# Shaping a nanobody against a PucR helix-turn-helix protein

The starting design is a nanobody seated on a mostly helical surface of the PucR C-terminal helix-turn-helix domain-containing protein from Selenomonas ruminantium.

Target: MSLGRFHHPENGITCYEDLGVLKLLSHIRIEELDDFVQETLGPLVAYDDANKTDYLRTLEIYFQENESLPKAAERMFIHANTLRNRLKKIQDVLGVDLNRADRRVRFYVACQALRIIQHP

Starting nanobody: QVQLQESGGGLVQPGGSLRLSCAASGSSIKGRMNGWYRQPPGKQREWVATIHRGGGINYADSVKGRFAISRDNAKNTVYLQMNDLKPEDTAVYYCNAFSRGQISWGQGTQVTVSS

Folding the sequences together gives this model.
């Protein structure tokens, strides 16, 4: 991802939080980013590969919608109950309680790192 | 590329136990994440257990307290101890190894729990 052209001043608005996290991650060696992603999201990547599901994408959308279950469900065109069940499965596969703030931040950062690895 | 071979499946009565082994060759499982999955007849492959590179372990709710995953780096082998087996545990069991964006799967071993 090119930071220079993406953040041209004449458009006036830059997402400083996303830019800051992406800038930090861009300075990390790709091998270290990959190790972090595999430790954090690997179980879910393997689950999706085995079952041809999109639960990793579900988690990404959930974070993009600021962890709003109604907004994420609406964006995904599914019922809130379906999303709730998906998030429960995601937590089981990852071995994590996403209600803890320190855990949510780790997984949010891992999703950003994965985007960098996938868009070299 | 790591190659994986499961063994230890078979026929068992309800309440019985089996120990599955997943022997790795071609490279070390040290520093990899390993998992067990199962595919019941006519159903999707489902997650059972994971052991992370650092040793952290997670289980599916359906097997918690009955199954135990472990890893022996010296023998290059991952294990799944299955206790208190139930007919719904009947499936082909697969192990995997995951590292650096690559997933390797074994060929599977049949576990049958007769009711």
């Amino acid at each position: 991802m090119s930071l220079g052209r993406f953040h041209h001043p004449e458009n006036g608005i830059t997402c400083y939080e996303d830019l800051g996290v992406l800038k930090l991650l861009s300075h990390i060696r790709i091998e270290e980013l990959d190790d972090f992603v595999q430790e954090t999201l690997g179980p879910l990547v393997a689950y999706d590969d085995a079952n041809k599901t999109d639960y990793l994408r579900t988690l990404e959308i959930y974070f993009q919608e600021n962890e709003s279950l109604p907004k994420a469900a609406e964006r995904m065109f599914i019922h809130a109950n379906t999303l709730r069940n998906r998030l429960k499965k995601i937590q089981d596969v990852l071995g994590v309680d996403l209600n803890r703030a320190d855990r949510r931040v780790r997984f949010y950062v891992a999703c950003q790192a994965l985007r960098i690895i996938q868009h070299p | 590329q790591v190659q994986l071979q499961e063994s230890g499946g078979g026929l068992v009565q309800p309440g019985g136990s089996l120990r599955l082994s997943c022997a790795a060759s071609g490279s070390s499982i040290k520093g990899r994440m390993n998992g067990w999955y199962r595919q019941p007849p006519g159903k999707q492959r489902e997650w059972v257990a994971t052991i992370h590179r650092g040793g952290g372990i997670n289980y599916a709710d359906s097997v918690k307290g009955r199954f135990a995953i472990s890893r022996d780096n010296a023998k290059n082998t991952v294990y799944l101890q299955m206790n208190d087996l139930k007919p719904e545990d009947t499936a082909v069991y697969y192990c995997n190894a995951f590292s650096r964006g690559q997933i390797s799967w074994g060929q599977g071993t049949q576990v049958t729990v007769s009711s």

All structures and binding outcomes here come from computation, not experiment. Numbering runs sequentially along each chain, without an antibody scheme.

The nanobody uses its framework as well as its binding loops, the CDRs. Framework residues Y37, R45, W47 and W105 cover the target around A46, Y47 and A50. In CDR2, H52 meets target E39 and R53 forms a salt bridge with target D35. In CDR3, F98 lies across target Q38, G42 and V45, while I103 rests against target A46 and D49.

Each step edits the baseline, the best nanobody so far. Edits carry forward only when the new design outranks it.

## CDR3 and CDR1 along the target helix

Step 1, N96→L + F98→L, leaves computed binding about the same. L96 sits more closely against target A46, and the backbone of binder M33 gains a hydrogen bond to target Q38. The smaller L98 keeps target G42 and V45 but lets go of Q38, so gains and losses may cancel.

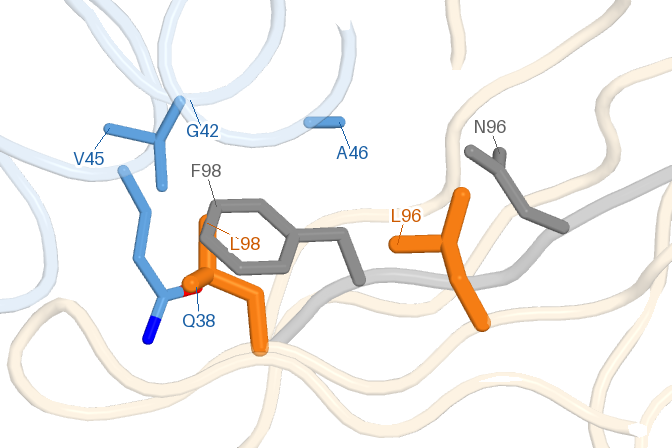
N96→L + F98→L beside target Q38, G42, V45 and A46, with old side chains gray, new ones orange and target residues blue. Each close-up shows one of several predicted models, with close polar atoms joined by dashes; only those that persist from model to model count as bonds in the text.

Step 2, F98→M + G101→L, is predicted to improve binding and becomes the baseline. Flexible M98 keeps the ring's partners and adds target A46. Where glycine had no side chain to offer, L101 reaches target V37, V45 and L114. Binder Y37 also gains a hydrogen bond to the backbone of target P43. Covering more nonpolar surface probably helps, though neither edit can be credited alone.

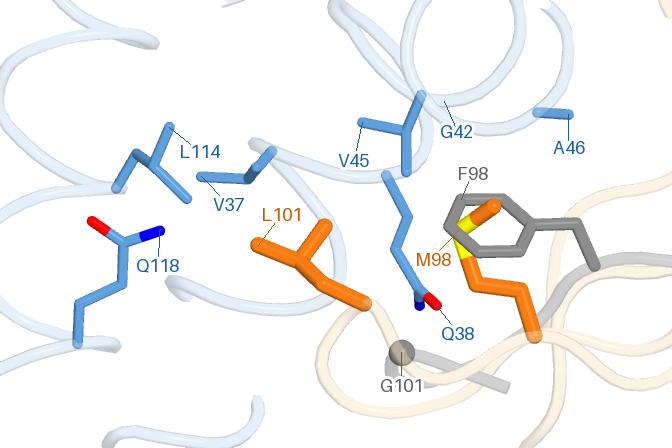
F98→M + G101→L among target V37, Q38, G42, V45, A46 and L114.

In step 3, M33→F + S99→R ranks level with the baseline. F33 trades target G42 for D35 and E39. However, R99 lacks the serine's backbone hydrogen bond to target Q38, and binder M98 leaves target A46, which may offset anything the ring adds.

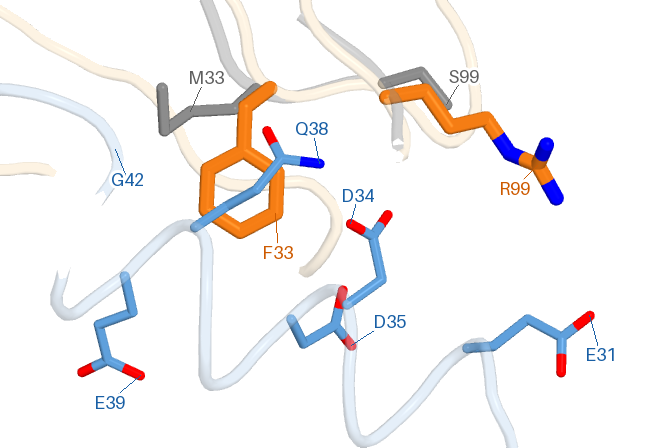
M33→F + S99→R near target D34, D35, Q38, E39 and G42.

Step 4, M33→L + L101→R, makes little difference to the prediction. Binder positions 33 and 98 both lose target Q38, and R101 keeps L114 of the target's nonpolar patch while giving up V37 and V45. The contacts do not explain why these losses cost so little.

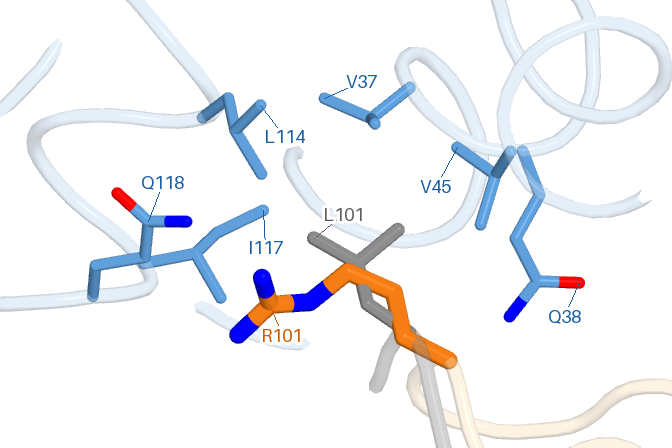
L101→R beside target V37, Q38, V45 and L114.

## The acidic stretch and its nonpolar neighbors

With G56→R + S99→W in step 5, computed binding goes up, and both edits are kept. R56 forms a salt bridge with target E39 from a previously unengaged position. W99 only brushes target Q38, losing the serine's backbone hydrogen bond, but neighboring binder R100 gains a salt bridge with target D34. Matching positive charges to this acidic stretch is the likely benefit.

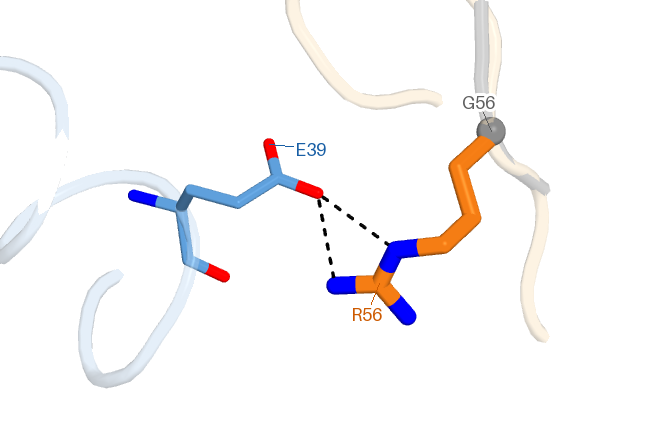
G56→R at target E39, with the old binder laid onto the new pose.

Step 6, G54→K + N58→K + Q102→E, ranks worse. K54 pairs with target D35, but K58 merely grazes target E39, and E102 finds no lasting partner. Meanwhile binder Y37 loses its packing and hydrogen bond with target Y47, and binder R100 lies less snugly against target D34. These losses may outweigh the new salt bridge.

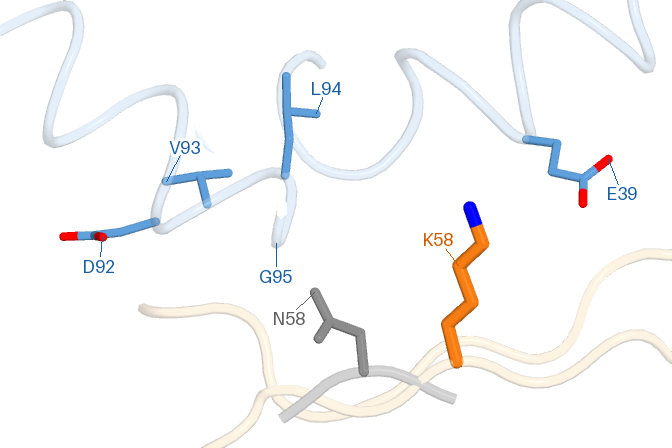
N58→K with target E39, D92, V93, L94 and G95.

Step 7, R56→Y + M98→S, is predicted to bind far worse. Neutral tyrosine cannot replace the salt bridge to target E39. Short, polar serine only skims target Q38, where methionine also covered G42, V45 and A46. Removing charge pairing and nonpolar cover together plausibly explains the size of the drop.

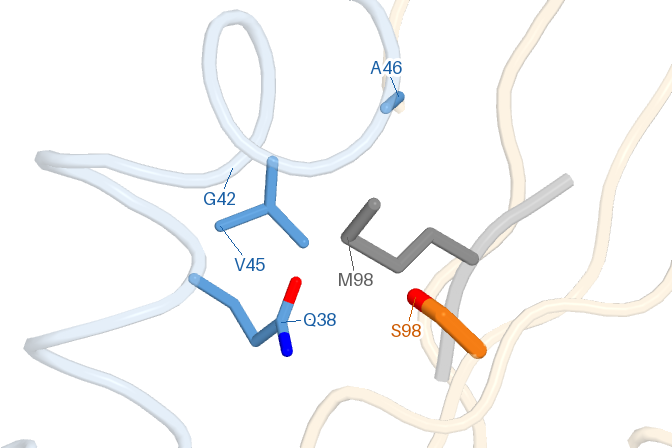
M98→S facing target Q38, G42, V45 and A46.

After M33→E + N58→D + I103→G in step 8, computed binding goes down sharply. The nanobody cannot be placed reliably, so its new contacts are unknown. M33 had lain against target Q38, G42 and P43, and I103 against target A46 and D49. Losing these nonpolar side chains while adding acids near an acidic surface is a possible cause.

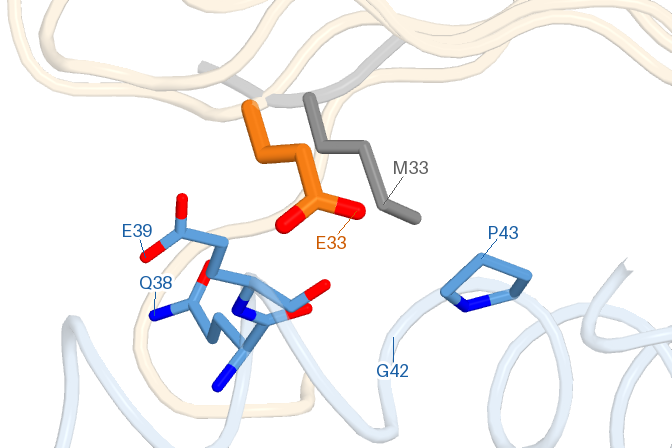
M33→E near target Q38, E39, G42 and P43.

Step 9, R53→N + N58→S + I103→F, comes out far behind in the prediction. F103 adds target V45, but N53 gives up the salt bridge to target D35, S58 makes no stable contact, and binder Y37 parts from target Y47. The extra aromatic contact seems a poor exchange for what is lost.

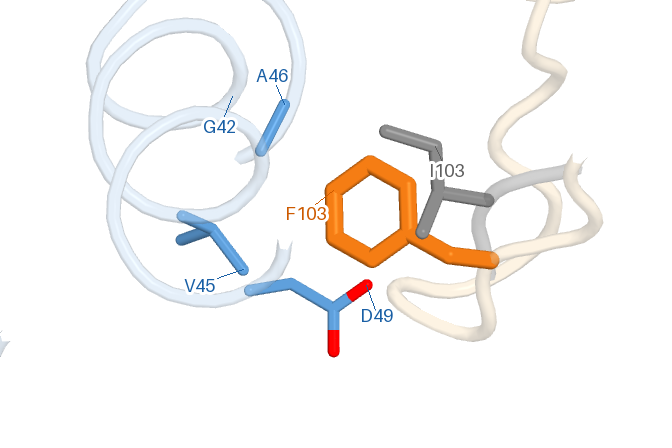
I103→F against target G42, V45, A46 and D49.

Step 10, R32→L + L101→M + I103→K, is predicted to impair binding severely. No trustworthy arrangement of the complex emerges, so contacts cannot settle the cause. In the baseline, R32 only grazes target Q38, whereas L101 meets target V37 and Q38 and I103 meets target A46 and D49. Disturbing that CDR3 fit may be responsible.

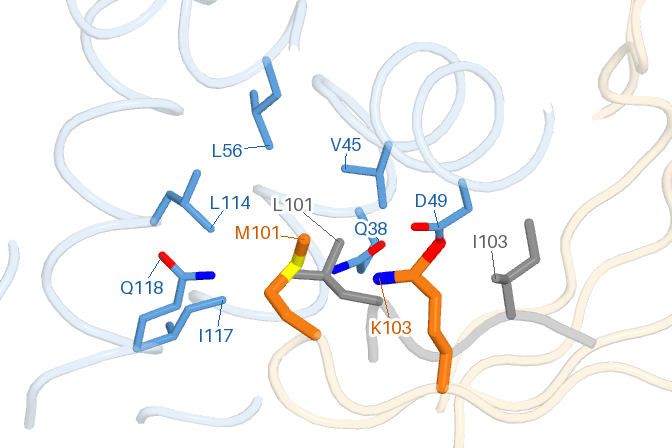
L101→M + I103→K near target Q38, V45, D49 and L114.

In step 11, T50→S + W99→Y + L101→I ranks worse. S50 loses a faint touch on target P43, Y99 stays peripheral, and I101 shifts from target V37 and Q38 to V45, L114 and Q118. Binder M33 also leaves target G42, and binder Y37 leaves target Y47, suggesting a less favorable seating overall.

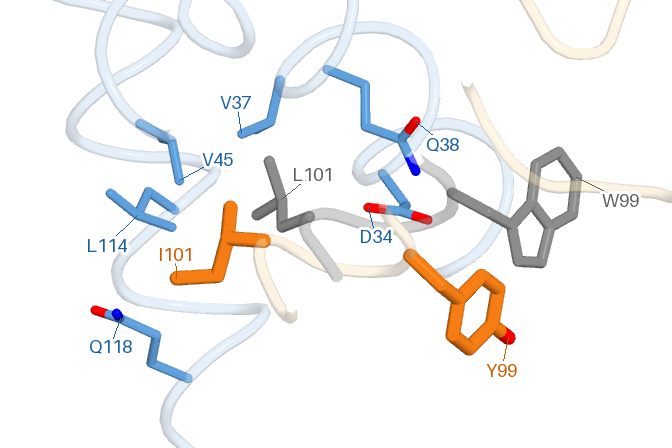
W99→Y + L101→I among target D34, V37, Q38, V45, L114 and Q118.

Step 12, T50→L + R100→N, sends computed binding down. The larger L50 finds nothing to hold. R100 had offered a salt bridge to target D34 and a backbone hydrogen bond to target Q38, while N100 only skims Q38. That loss is the likelier cause.

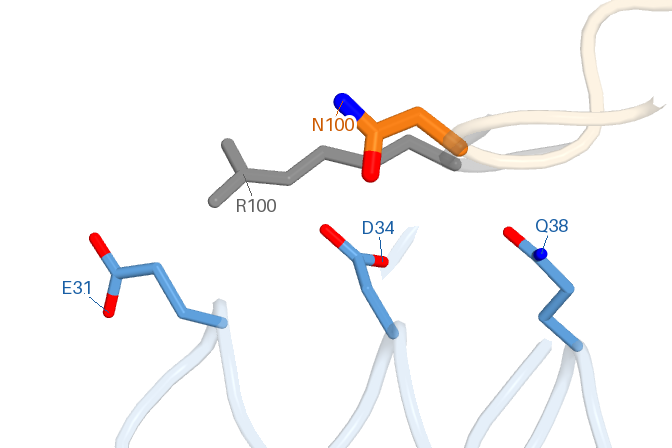
R100→N beside target E31, D34 and Q38.

## CDR2 and the flanks of CDR3

Step 13, H52→S + G54→K, comes out ahead in the prediction and becomes the baseline. Small S52 gives up target P43 but still hydrogen bonds to E39, and K54 forms a salt bridge with target E32. Binder W47 picks up target P43 and I103 picks up target V45, while M98 loses target A46.

Context seems to matter, since the same lysine paired with target D35 in step 6. Binder Y37 again parts from target Y47, so that loss does not by itself predict a decline.

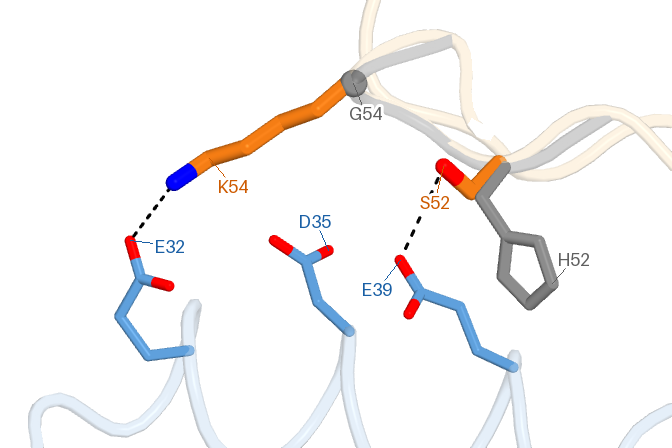
H52→S + G54→K near target E32, D35 and E39, with the old binder laid onto the new pose.

Step 14, G31→D + I57→P + I103→N, is predicted to bind better, and all three edits carry forward. Positions 31 and 57 have no lasting contact before or after. N103 drops target V45 and A46 but stays against D49, a reasonable neighbor for a polar amide. Binder M98 regains target A46, and binder Q44 meets target Y47. The benefit may be indirect, and the contacts do not single out an edit.

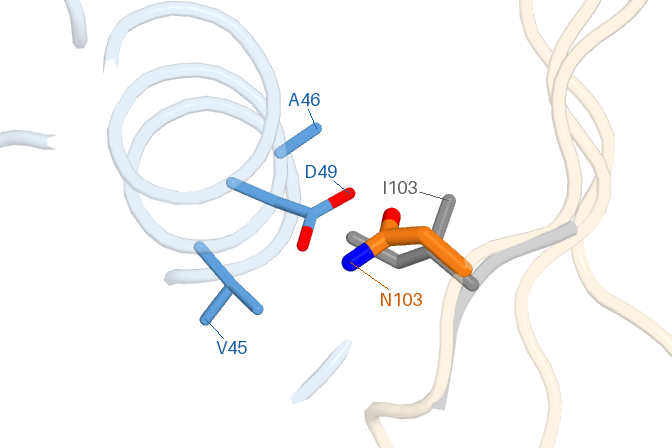
I103→N beside target V45, A46 and D49.

With S52→M + M98→I, step 15 ranks far worse. M52 still touches target E39 but loses the hydrogen bond. I98 retains only target Q38, and the backbones of binder R100 and L101 lose their hydrogen bonds to that residue. Isoleucine branches close to the backbone and may fit here less well than methionine, leucine or phenylalanine.

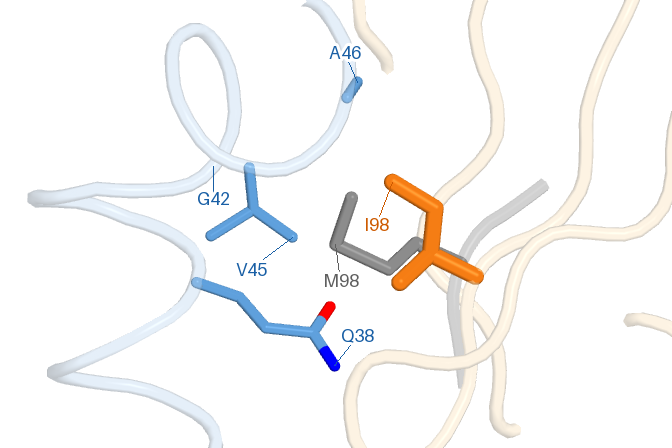
M98→I facing target Q38, G42, V45 and A46.

Step 16, R56→T + N96→S, is predicted to impair binding. T56 no longer reaches target E39, S96 loses a light touch on target A46, and binder N103 slips off target D49. Binder M33 gains target G42, apparently too little to make up for the missing salt bridge and other losses.

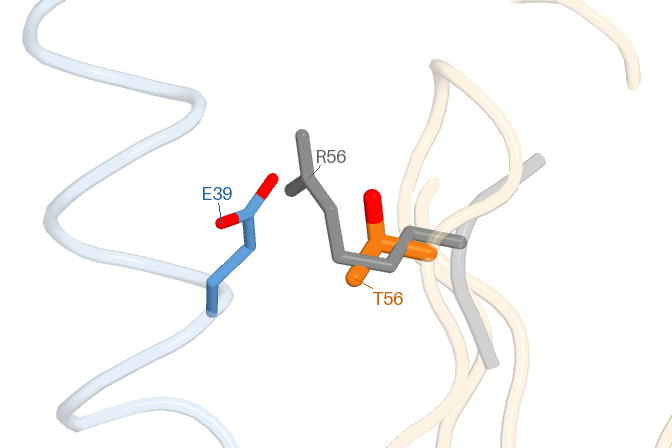
R56→T at target E39.

In step 17, R53→K + R56→L + N103→D falls behind in the prediction. K53 preserves the salt bridge to target D35, but L56 abandons the one to target E39, and D103 puts a negative charge beside target D49. Lost attraction and added repulsion probably both contribute.

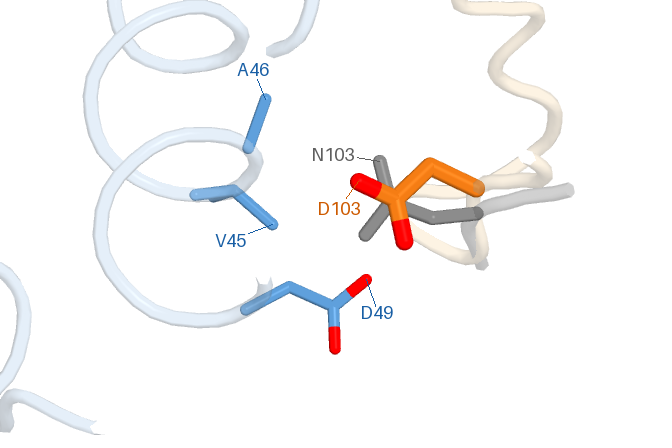
N103→D beside target V45, A46 and D49.

Step 18, R32→Y + N34→L + N58→K, leaves predicted binding essentially unchanged, and the baseline stays. Positions 32 and 34 of the binder remain out of stable contact. K58 hydrogen bonds to the backbone of target E39, but it also approaches the positive target R106, and binder S52 loses its own bond to E39. The trade appears even.

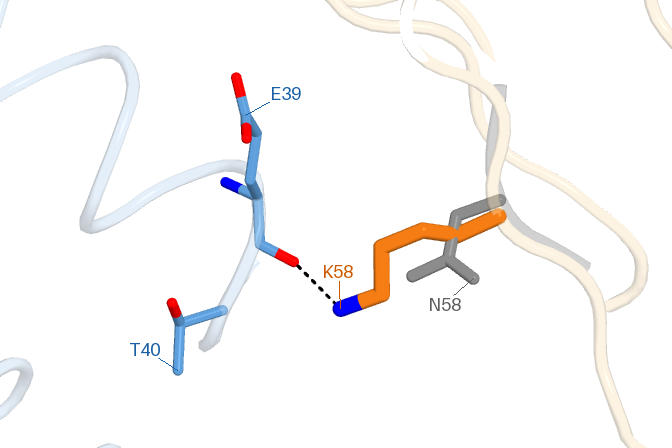
N58→K near target E39 and T40.

## The whole interface

The best design is the one from step 14, which is predicted to bind far better than the start. It carries G31→D + H52→S + G54→K + G56→R + I57→P + F98→M + S99→W + G101→L + I103→N.

Final nanobody: QVQLQESGGGLVQPGGSLRLSCAASGSSIKDRMNGWYRQPPGKQREWVATISRKGRPNYADSVKGRFAISRDNAKNTVYLQMNDLKPEDTAVYYCNAMWRLQNSWGQGTQVTVSS

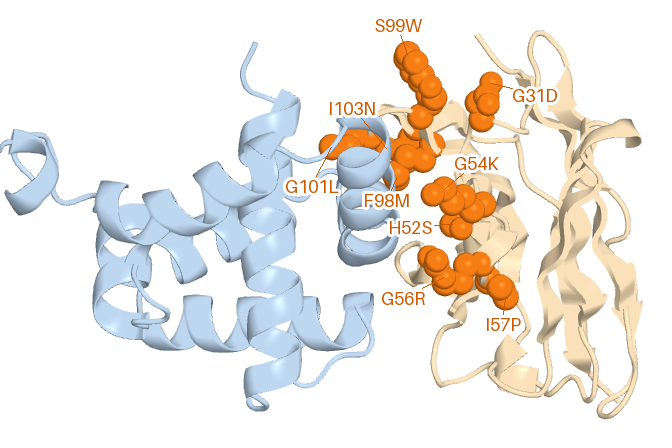
The final complex, with the target pale blue, the binder pale orange and side chains that differ from the start as orange spheres.

The predictions favor long, positive side chains in CDR2, where R53, K54 and R56 pair with target D35, E32 and E39 respectively. Beside them, position 52 suits a hydrogen-bonding residue such as serine.

In CDR3, they favor flexible, nonpolar M98 across target Q38, G42, V45 and A46, and L101 against target V37 and V45. The backbones of R100 and L101 hydrogen bond to target Q38, and neutral N103 sits beside target D49. Framework residues Y37, Q44, R45, W47 and W105 complete the interface along the target from P43 to N51.

The changes to avoid, according to the predictions, are removing the positive charge at binder positions 53, 56 or 100, placing serine or isoleucine at 98, and bringing acids close to the target's own. Because every step combines edits, these preferences remain inferences. Together they point to a binder that answers the target's acidic stretch with positive charge while keeping the adjoining nonpolar surface covered.